Designing an antibody against a molybdopterin converting factor

The antibody Fv in this tutorial covers a compact surface on a molybdopterin converting factor from Gammaproteobacteria: two helical stretches and the loop between them. One stretch carries charged side chains, the loop is largely nonpolar, and the other stretch mixes small nonpolar residues with polar ones.

Target sequence: MNDDLANITLEANGALIDHLGETAEIAMGPPYTVERVRGVAAERWPAAVGLISQSACARGDALLADDDEVTDGETIVLVPPVSGG

Starting antibody: VH: DVQLQESGPSLVKPSQTLSLTCSVTGDSIARRAWSWIRKFPGNRLEYMGFVDSDGKTDYNPSLKSRISITRDTSKNQYYLDLNSVTTEDTATYYCANLARDYWGQGTLVTVSA VL: DIVLTQSPATLSVTPGNSVSLSCRASQSIDTLLHWYQQKSHESPRLLIKYATKLESGIPSRFSGSGSGTDFTLSINSVETEDFGMYFCQQPFTSPWTFGGGTKLEIK

The two are predicted to dock like this:
């Protein structure tokens, strides 16, 4: 079971920093997708569920779709919306 | 394979502190957020608060001056203390992890003189 | 606090018929609305996450729709095991809140 865990570093921006800090690590089992990253983050920081749901996920400067794959040791950037909507 | 079980008194007198324990098996409480939820007579559910994996708490503002949620990771238990209870605190109390849909069976606590 | 208003308070239905349950939020919560079922003497059970996502093990006769402030839980061809209480719940902002519930009962 523990052999299936991927370690992902989350880089928080904007208002997310008040919840996650500037960076935080999560461990996740399959499926190794951006959607799963959001789910694990929402579970870990329940007070930020709304903000996490509204945030974009990026790899470097590239925006990711929820079904995109993530890999062990990767950094995923969370970019919250800057304007309401 | 994950089980939550509430324990504590079923009868508490007004002005006393209601104290409940949630015992968790099949998962480590150190790594997750854990909540207390109560259901009043008449089927109204109320979120009371949680303690997260960093040990930080979030409390319903309606209870903030009276509620304390703590945990003991070595016993894999977390706790509810609700001070200065009245008959309006009579309810079935659930421990839960809402994200995982883990719930205890619930324990009825009656507040009566 | 975000108020969730469920309607109707009670739905009487003959098994085999279909029903829809309404949950209305006092402000937009995007799609962050979950549906729970609670039968007599049982703990709540999650049916639907994020307005539309059916949980594993939940029969496909259950479905959810909506976003923003208006949400609907639909049950196609109600079965006798479906009778009980239904609650919506928002995890969008603290404090998390539940709707007042809809009782689904046999006609």
């Amino acid at each position: 079971m523990n052999d299936d865990l991927a370690n992902i570093t989350l880089e928080a921006n904007g208002a997310l920093i008040d919840h996650l800090g500037e960076t935080a690590e999560i461990a996740m089992g399959p499926p190794y997708t951006v959607e799963r990253v959001r789910g694990v983050a929402a579970e870990r920081w329940p007070a930020a569920v709304g903000l996490i749901s509204q945030s974009a996920c990026a790899r470097g400067d590239a925006l990711l779709a929820d079904d995109d794959e993530v890999t062990d040791g990767e950094t995923i950037v969370l970019v919250p919306p800057v304007s309401g909507g | 394979d994950v089980q939550l079980q509430e324990s504590g008194p079923s009868l508490v007198k007004p002005s006393q502190t209601l104290s409940l324990t949630c015992s968790v098996t099949g998962d480590s409480i150190a790594r997750r957020a854990w909540s207390w939820i109560r259901k009043f007579p008449g089927n109204r559910l109320e979120y009371m608060g949680f303690v997260d994996s960093d040990g930080k708490t979030d409390y319903n503002p309606s209870l903030k001056s009276r509620i304390s949620i703590t945990r003991d990771t070595s016993k894999n238990q977390y706790y509810l203390d609700l001070n200065s209870v009245t008959t309006e605190d009579t309810a079935t109390y659930y421990c839960a992890n809402l994200a995982r849909d883990y719930w205890g069976q619930g324990t009825l606590v009656t507040v009566s003189a | 606090d975000i108020v969730l208003t469920q309607s109707p308070a009670t739905l009487s239905v003959t098994p085999g018929n279909s029903v829809s349950l309404s949950c209305r939020a006092s402000q937009s919560i995007d799609t962050l609305l979950h549906w729970y079922q609670q039968k007599s003497h049982e703990s709540p059970r999650l049916l639907i996450k994020y307005a539309t996502k059916l949980e594993s093990g939940i029969p496909s006769r259950f479905s959810g729709s909506g976003s923003g402030t208006d949400f609907t839980l639909s049950i196609n061809s109600v079965e006798t095991e479906d009778f009980g209480m239904y609650f919506c719940q928002q995890p969008f902002t603290s404090p998390w809140t539940f709707g007042g519930g809809t009782k689904l009962e046999i006609k």

Every structure and every change in binding here is computed, and none is measured. Antibody residues carry H: for the heavy chain or L: for the light chain and are numbered sequentially along each. Target residues have no prefix. Each mutant is made from, and compared with, the best design so far, called the reference.

Q: Does H:F50->I + H:S53->D + L:W96->V weaken or strengthen the predicted grip on the target? In the starting design, H:F50 rests on P46 and A47 of the target loop, L:W96 also lies against P46, and H:S53 hydrogen-bonds to R44.

A: It weakens it greatly. The mutant cannot be placed reliably on the target. Shrinking both aromatic side chains probably leaves P46 poorly covered, though the effects of the three substitutions cannot be separated.

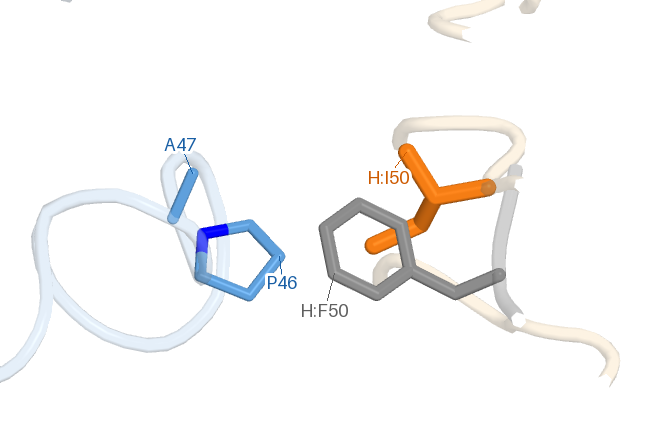
H:F50->I is shown with the old side chain in gray, the new one in orange, and target P46 and A47 in blue. Throughout, dashed lines are the polar contacts of just the one model drawn; only those that persist from model to model count as bonds in the text.

Q: Would L:P91->L help or hurt the modelled interaction? This CDR-L3 proline only grazes P46, V49 and G50.

A: It hurts. No dependable arrangement of the complex emerges, so contacts cannot explain the loss. Leucine is larger than proline and frees the backbone, and either difference may be awkward in these surroundings.

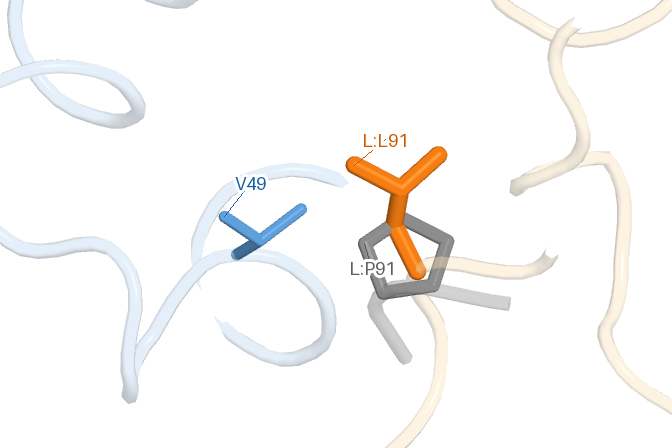
L:P91->L is shown beside target V49.

Q: Is predicted binding stronger or weaker with H:A33->L + H:R100->K + L:Y50->H + L:F92->S? H:A33 sits against P46, H:R100 forms a salt bridge with E43, L:Y50 brushes A42, and L:F92 covers G50 and Q54.

A: Much weaker. How this mutant would sit is uncertain. Crowding at P46 is one possible cause and the exchange of arginine for the shorter lysine is another, but neither is tested alone.

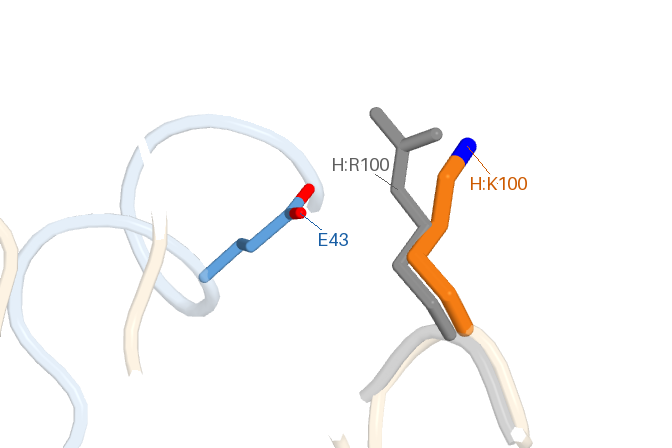
H:R100->K is laid onto the reference pose next to target E43.

Q: True or false: relative to the reference, H:F50->I alone is predicted to favor binding? It replaces the CDR-H2 ring that lies over P46 and A47.

A: False; it is predicted to disfavor binding, and the antibody has no clear placement. Aromatic faces stack well on proline rings, and branched isoleucine probably cannot reproduce that fit despite being hydrophobic. The loss is smaller than in the first mutant, suggesting that one or both of the other substitutions there add harm.

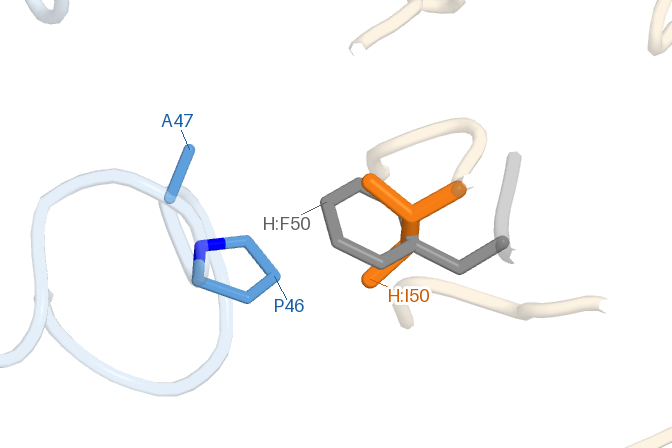
H:F50->I is shown against target P46 and A47.

Q: Does H:R31->L + H:A99->L + L:S94->T loosen or tighten the computed grip? H:A99, in CDR-H3, just reaches E43, while the other two have no lasting contact with the target.

A: It tightens it, and this mutant becomes the reference. H:L99 now presses against E43, L:T94 lightly meets A47, and H:L31 stays out of contact. Leucine covering the nonpolar stem of the glutamate is a plausible source of the gain, although the credit belongs to the set.

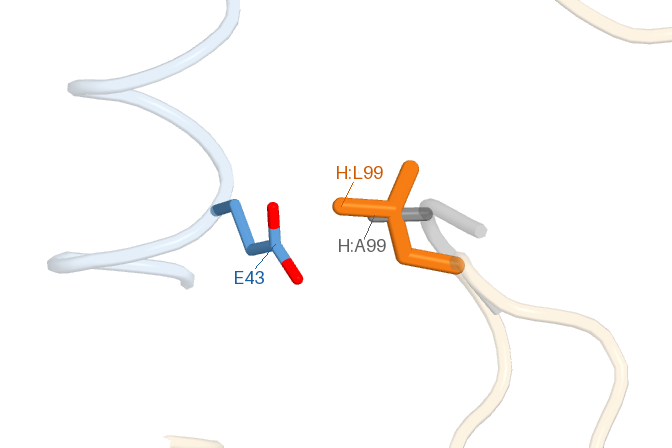
H:A99->L is shown beside target E43.

Q: Is H:A33->Y + L:D30->Q + L:L32->S + L:W96->M expected to help or hurt the interaction? H:A33 and L:W96 both touch P46, L:L32 leans on V49 and S53, and L:D30 skims S53 and Q54.

A: To hurt it badly. The prediction gives no trustworthy view of the new contacts. Tyrosine may overfill the space beside P46, while methionine and serine probably give up useful packing surface.

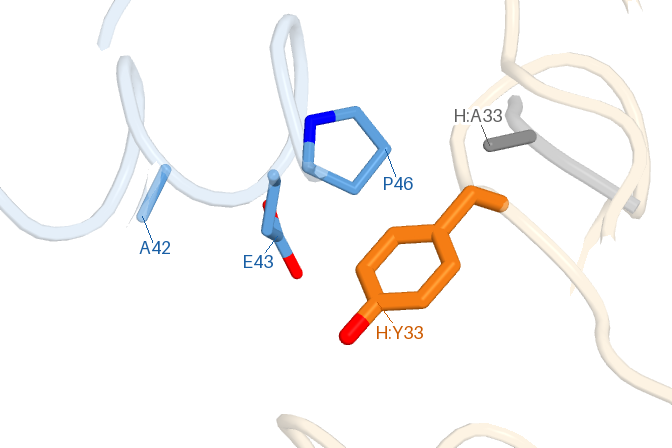
H:A33->Y is shown among target A42, E43 and P46.

Q: Which word fits the modelled binding of H:F50->V + L:L32->W, stronger or weaker? The phenylalanine covers P46 and A47, and the CDR-L1 leucine meets V49 and S53.

A: Weaker, by a wide margin. H:V50 loses steady contact with the target, while L:W32 keeps the leucine's partners and adds a hydrogen bond to S53. Elsewhere, H:D54 gains a hydrogen bond to W45 and H:D58 settles against A47, but the H:S53 bond to R44 and the L:K53 salt bridge to E35 disappear. The new contacts apparently cannot repay these losses, so gaining a hydrogen bond is not enough to make a design better.

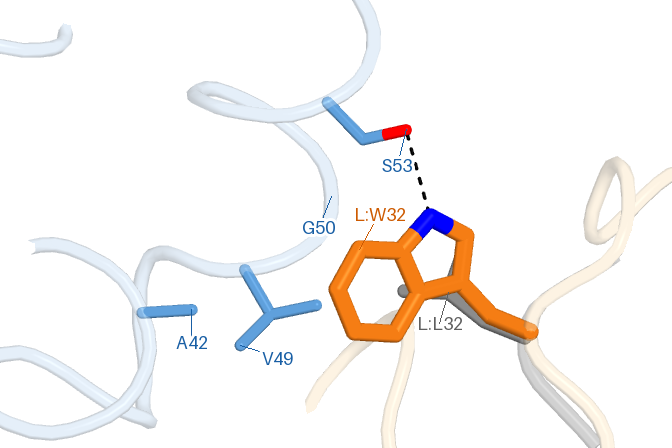
L:L32->W is shown with target A42, V49, G50 and S53.

Q: True or false: H:F50->Y + H:L99->S + L:F92->V favors binding in the prediction? H:F50 lies on P46 and A47, and H:L99 on E43. L:F92 rests against G50 and Q54, with a hydrogen bond between its backbone and that of G50.

A: False; predicted binding falls sharply, and the complex is poorly defined. Serine and valine both offer less nonpolar surface, which may contribute. Tyrosine keeps the ring, but this combination cannot show whether its added hydroxyl is tolerated.

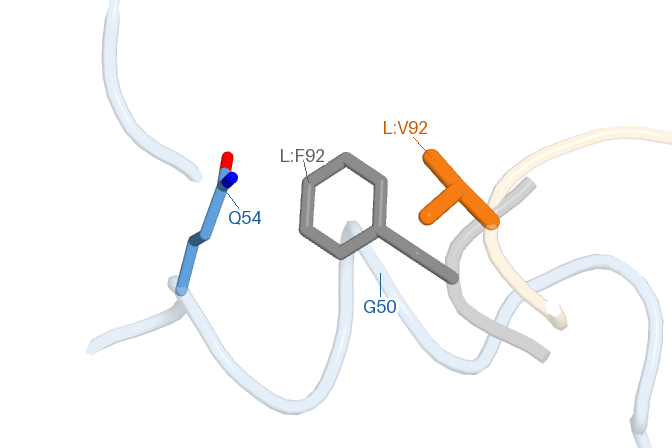
L:F92->V is shown next to target G50 and Q54.

Q: Does H:F50->S + H:D52->L + H:K56->R, all in CDR-H2, weaken or strengthen the expected grip? H:F50 covers P46 and A47, H:D52 has no stable target partner, and H:K56 makes glancing contact with target H19.

A: It weakens it severely. No convincing binding position is found. Losing the ring is a likely contributor, given the result with isoleucine alone, while the roles of the other substitutions stay unknown.

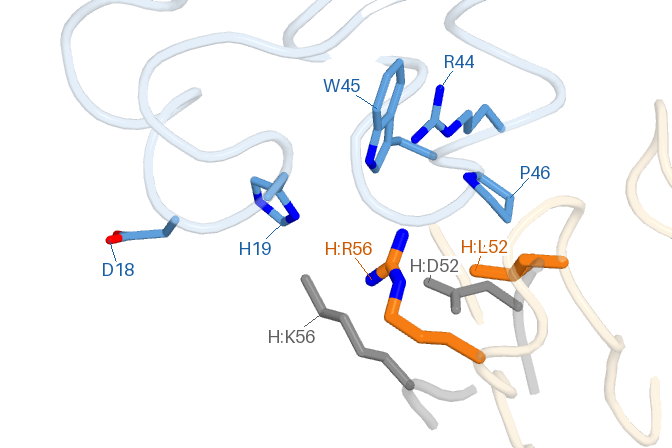
H:K56->R and H:D52->L are shown with target D18, H19, R44, W45 and P46.

Q: Would L:D30->N help or hurt the computed interaction? The aspartate sits in CDR-L1, just within reach of S53 and Q54.

A: Neither, really, and the reference stays. The asparagine makes only faint contact with Q54. The negative charge seems to matter little at this edge of the interface.

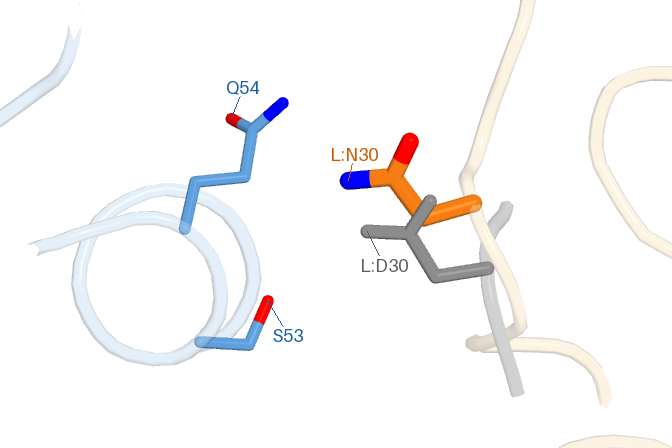
L:D30->N is shown near target S53 and Q54.

Q: Stronger or weaker: how is H:D52->Y + L:K53->I predicted to bind? H:D52 makes no consistent target contact, and L:K53, in CDR-L2, forms a salt bridge with E35.

A: Far weaker. Its position on the target is unresolved. Isoleucine cannot keep the salt bridge, and tyrosine may be too bulky beside the target loop, so either or both could be responsible.

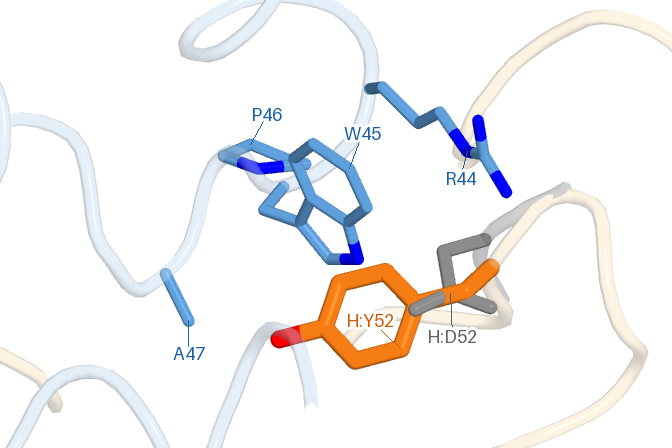
H:D52->Y is shown beside target R44, W45, P46 and A47.

Q: True or false: compared with the reference, H:F50->G is expected to favor binding? It removes the whole side chain that meets P46 and A47.

A: False; it is expected to disfavor binding heavily. The antibody finds no settled position. Glycine probably leaves a gap over the proline and may loosen the backbone. Together with the isoleucine result, this points to a need for a large, flat side chain here.

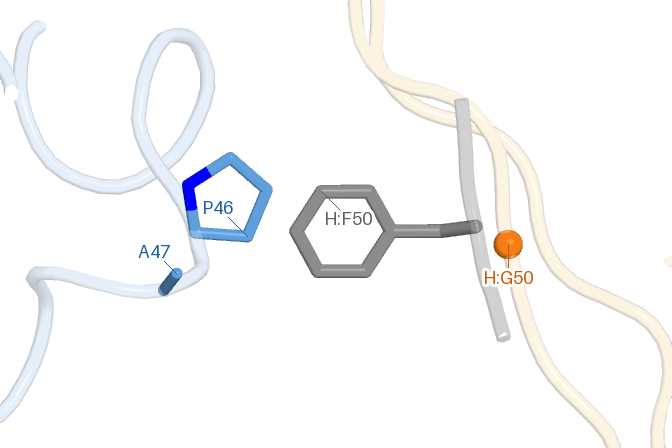
H:F50->G is shown with target P46 and A47.

Q: Does H:D52->S + L:P91->L weaken or strengthen the modelled grip? The aspartate has no regular partner on the target, and the proline only brushes P46 and V49.

A: It strengthens it, and both substitutions enter the reference. The antibody shifts on the target, with H:S52 fitting against R44 and P46, and L:L91 against V49. H:A33 gains packing and a backbone hydrogen bond with E43, and H:R32 trades its salt bridge to E43 for simple packing. H:S53 loses its hydrogen bond to R44, and L:L32 leaves S53.

L:P91->L is unfavorable alone, so its effect appears to depend on context. A small, uncharged serine may let CDR-H2 approach the target in a way that also makes room for the leucine, though the serine is not tested by itself.

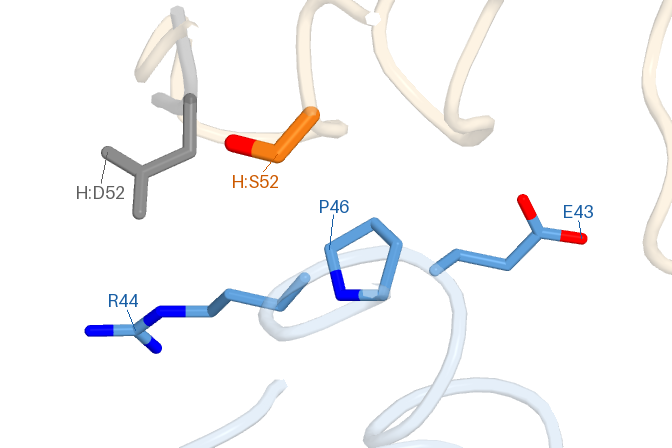
H:D52->S is shown with target E43, R44 and P46.

Q: Would L:L32->T help or hurt the predicted interaction? In the shifted reference, this leucine lies against G50 and Q54.

A: It helps, and the mutant becomes the reference. Threonine stays against G50 and adds a hydrogen bond to Q54. Its methyl and hydroxyl groups probably suit a patch where exposed helix backbone adjoins a polar amide. As the only substitution, it earns the credit.

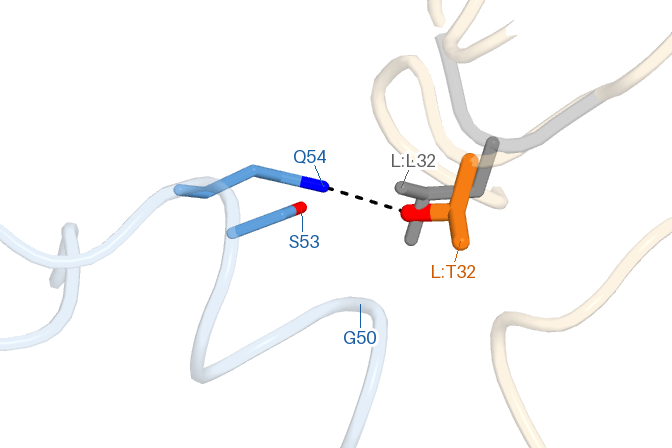
L:L32->T is shown beside target G50, S53 and Q54.

Q: Is computed binding stronger or weaker with H:N97->I? This CDR-H3 asparagine hydrogen-bonds to E43.

A: Much weaker, so the asparagine stays. There is no reliable picture of the mutant complex, but an isoleucine side chain cannot donate a hydrogen bond. The likely cost is leaving a partly enclosed carboxylate without one of its polar partners.

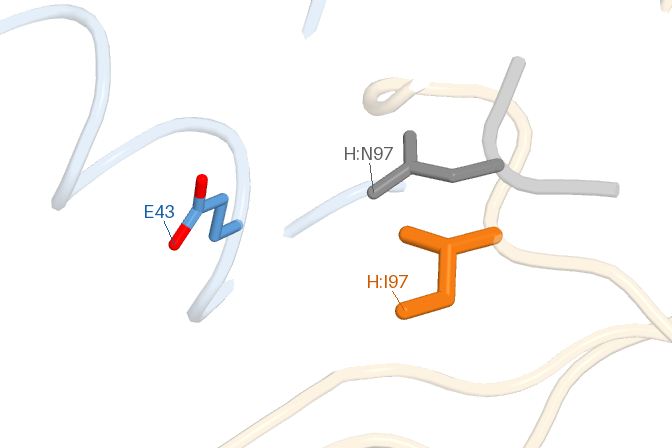
H:N97->I is shown next to target E43.

Q: True or false: H:D58->E + L:I29->V + L:D30->N + L:F92->N is predicted to favor binding? H:D58 and L:I29 lack steady target contacts, L:D30 grazes Q54, and L:F92 now only skims A47.

A: True, and all four join the reference. L:N30 rests against Q54, L:N92 lightly touches A47 and Q54, H:E58 just reaches A47, and L:V29 remains out of contact. L:D30->N alone makes little difference in an earlier reference, so its closer fit may depend on the shifted pose or its new neighbors. The gain cannot be assigned to one substitution.

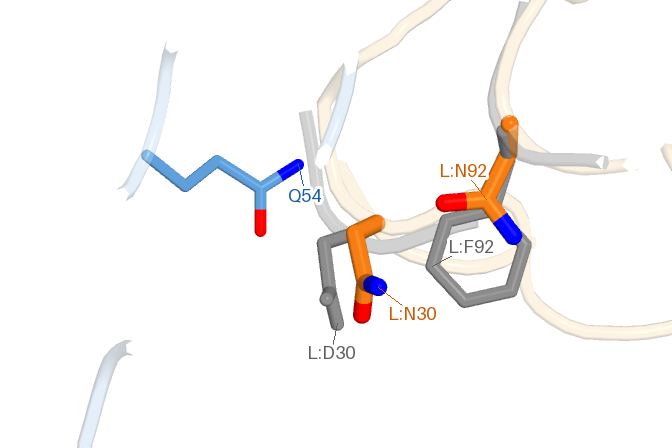
L:D30->N and L:F92->N are shown with target Q54.

This mutant is the best design overall, and it is predicted to bind far better than the start, with a confidently modelled interface. It carries H:R31->L + H:D52->S + H:D58->E + H:A99->L + L:I29->V + L:D30->N + L:L32->T + L:P91->L + L:F92->N + L:S94->T.

Final antibody: VH: DVQLQESGPSLVKPSQTLSLTCSVTGDSIALRAWSWIRKFPGNRLEYMGFVSSDGKTEYNPSLKSRISITRDTSKNQYYLDLNSVTTEDTATYYCANLLRDYWGQGTLVTVSA VL: DIVLTQSPATLSVTPGNSVSLSCRASQSVNTTLHWYQQKSHESPRLLIKYATKLESGIPSRFSGSGSGTDFTLSINSVETEDFGMYFCQQLNTTPWTFGGGTKLEIK

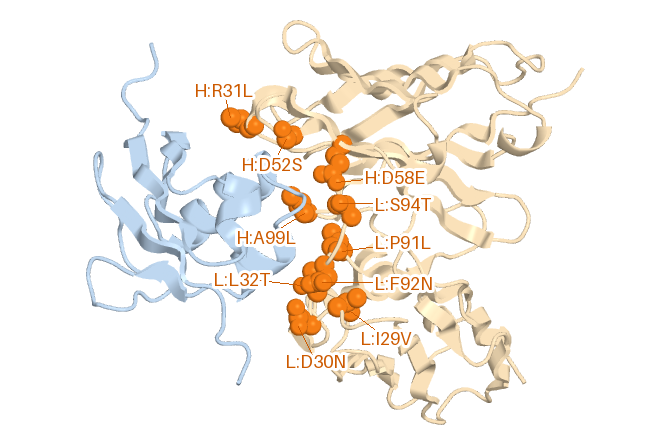
The whole final complex is shown with the target in pale blue, the antibody in pale orange, and side chains that differ from the start as orange spheres.

The predictions favor a binder that surrounds P46 with the aromatic rings of H:F50 and L:W96 and the small side chains of H:A33 and H:S52, while L:T94 meets the neighboring A47. The evidence is firmest for H:F50, since the others change only in combinations.

On the charged helix, they favor both packing and polar partners for E43. H:L99 and H:R32 lie against it, while H:N97, H:S53 and the backbone of H:A33 supply hydrogen bonds. Next to it, the acidic H:D54 pairs with R44. On the other helix, they favor nonpolar L:L91 against V49 when H:S52 is present, aromatic L:Y50 against S53, and the compact, polar L:T32 and L:N30 facing Q54.

The predictions argue most clearly against removing the ring at H:F50, replacing H:N97 with nonpolar isoleucine, or introducing L:P91->L by itself. Bulky residues at heavy positions 33 and 52 also deserve caution, although they appear only alongside other substitutions that could explain the losses.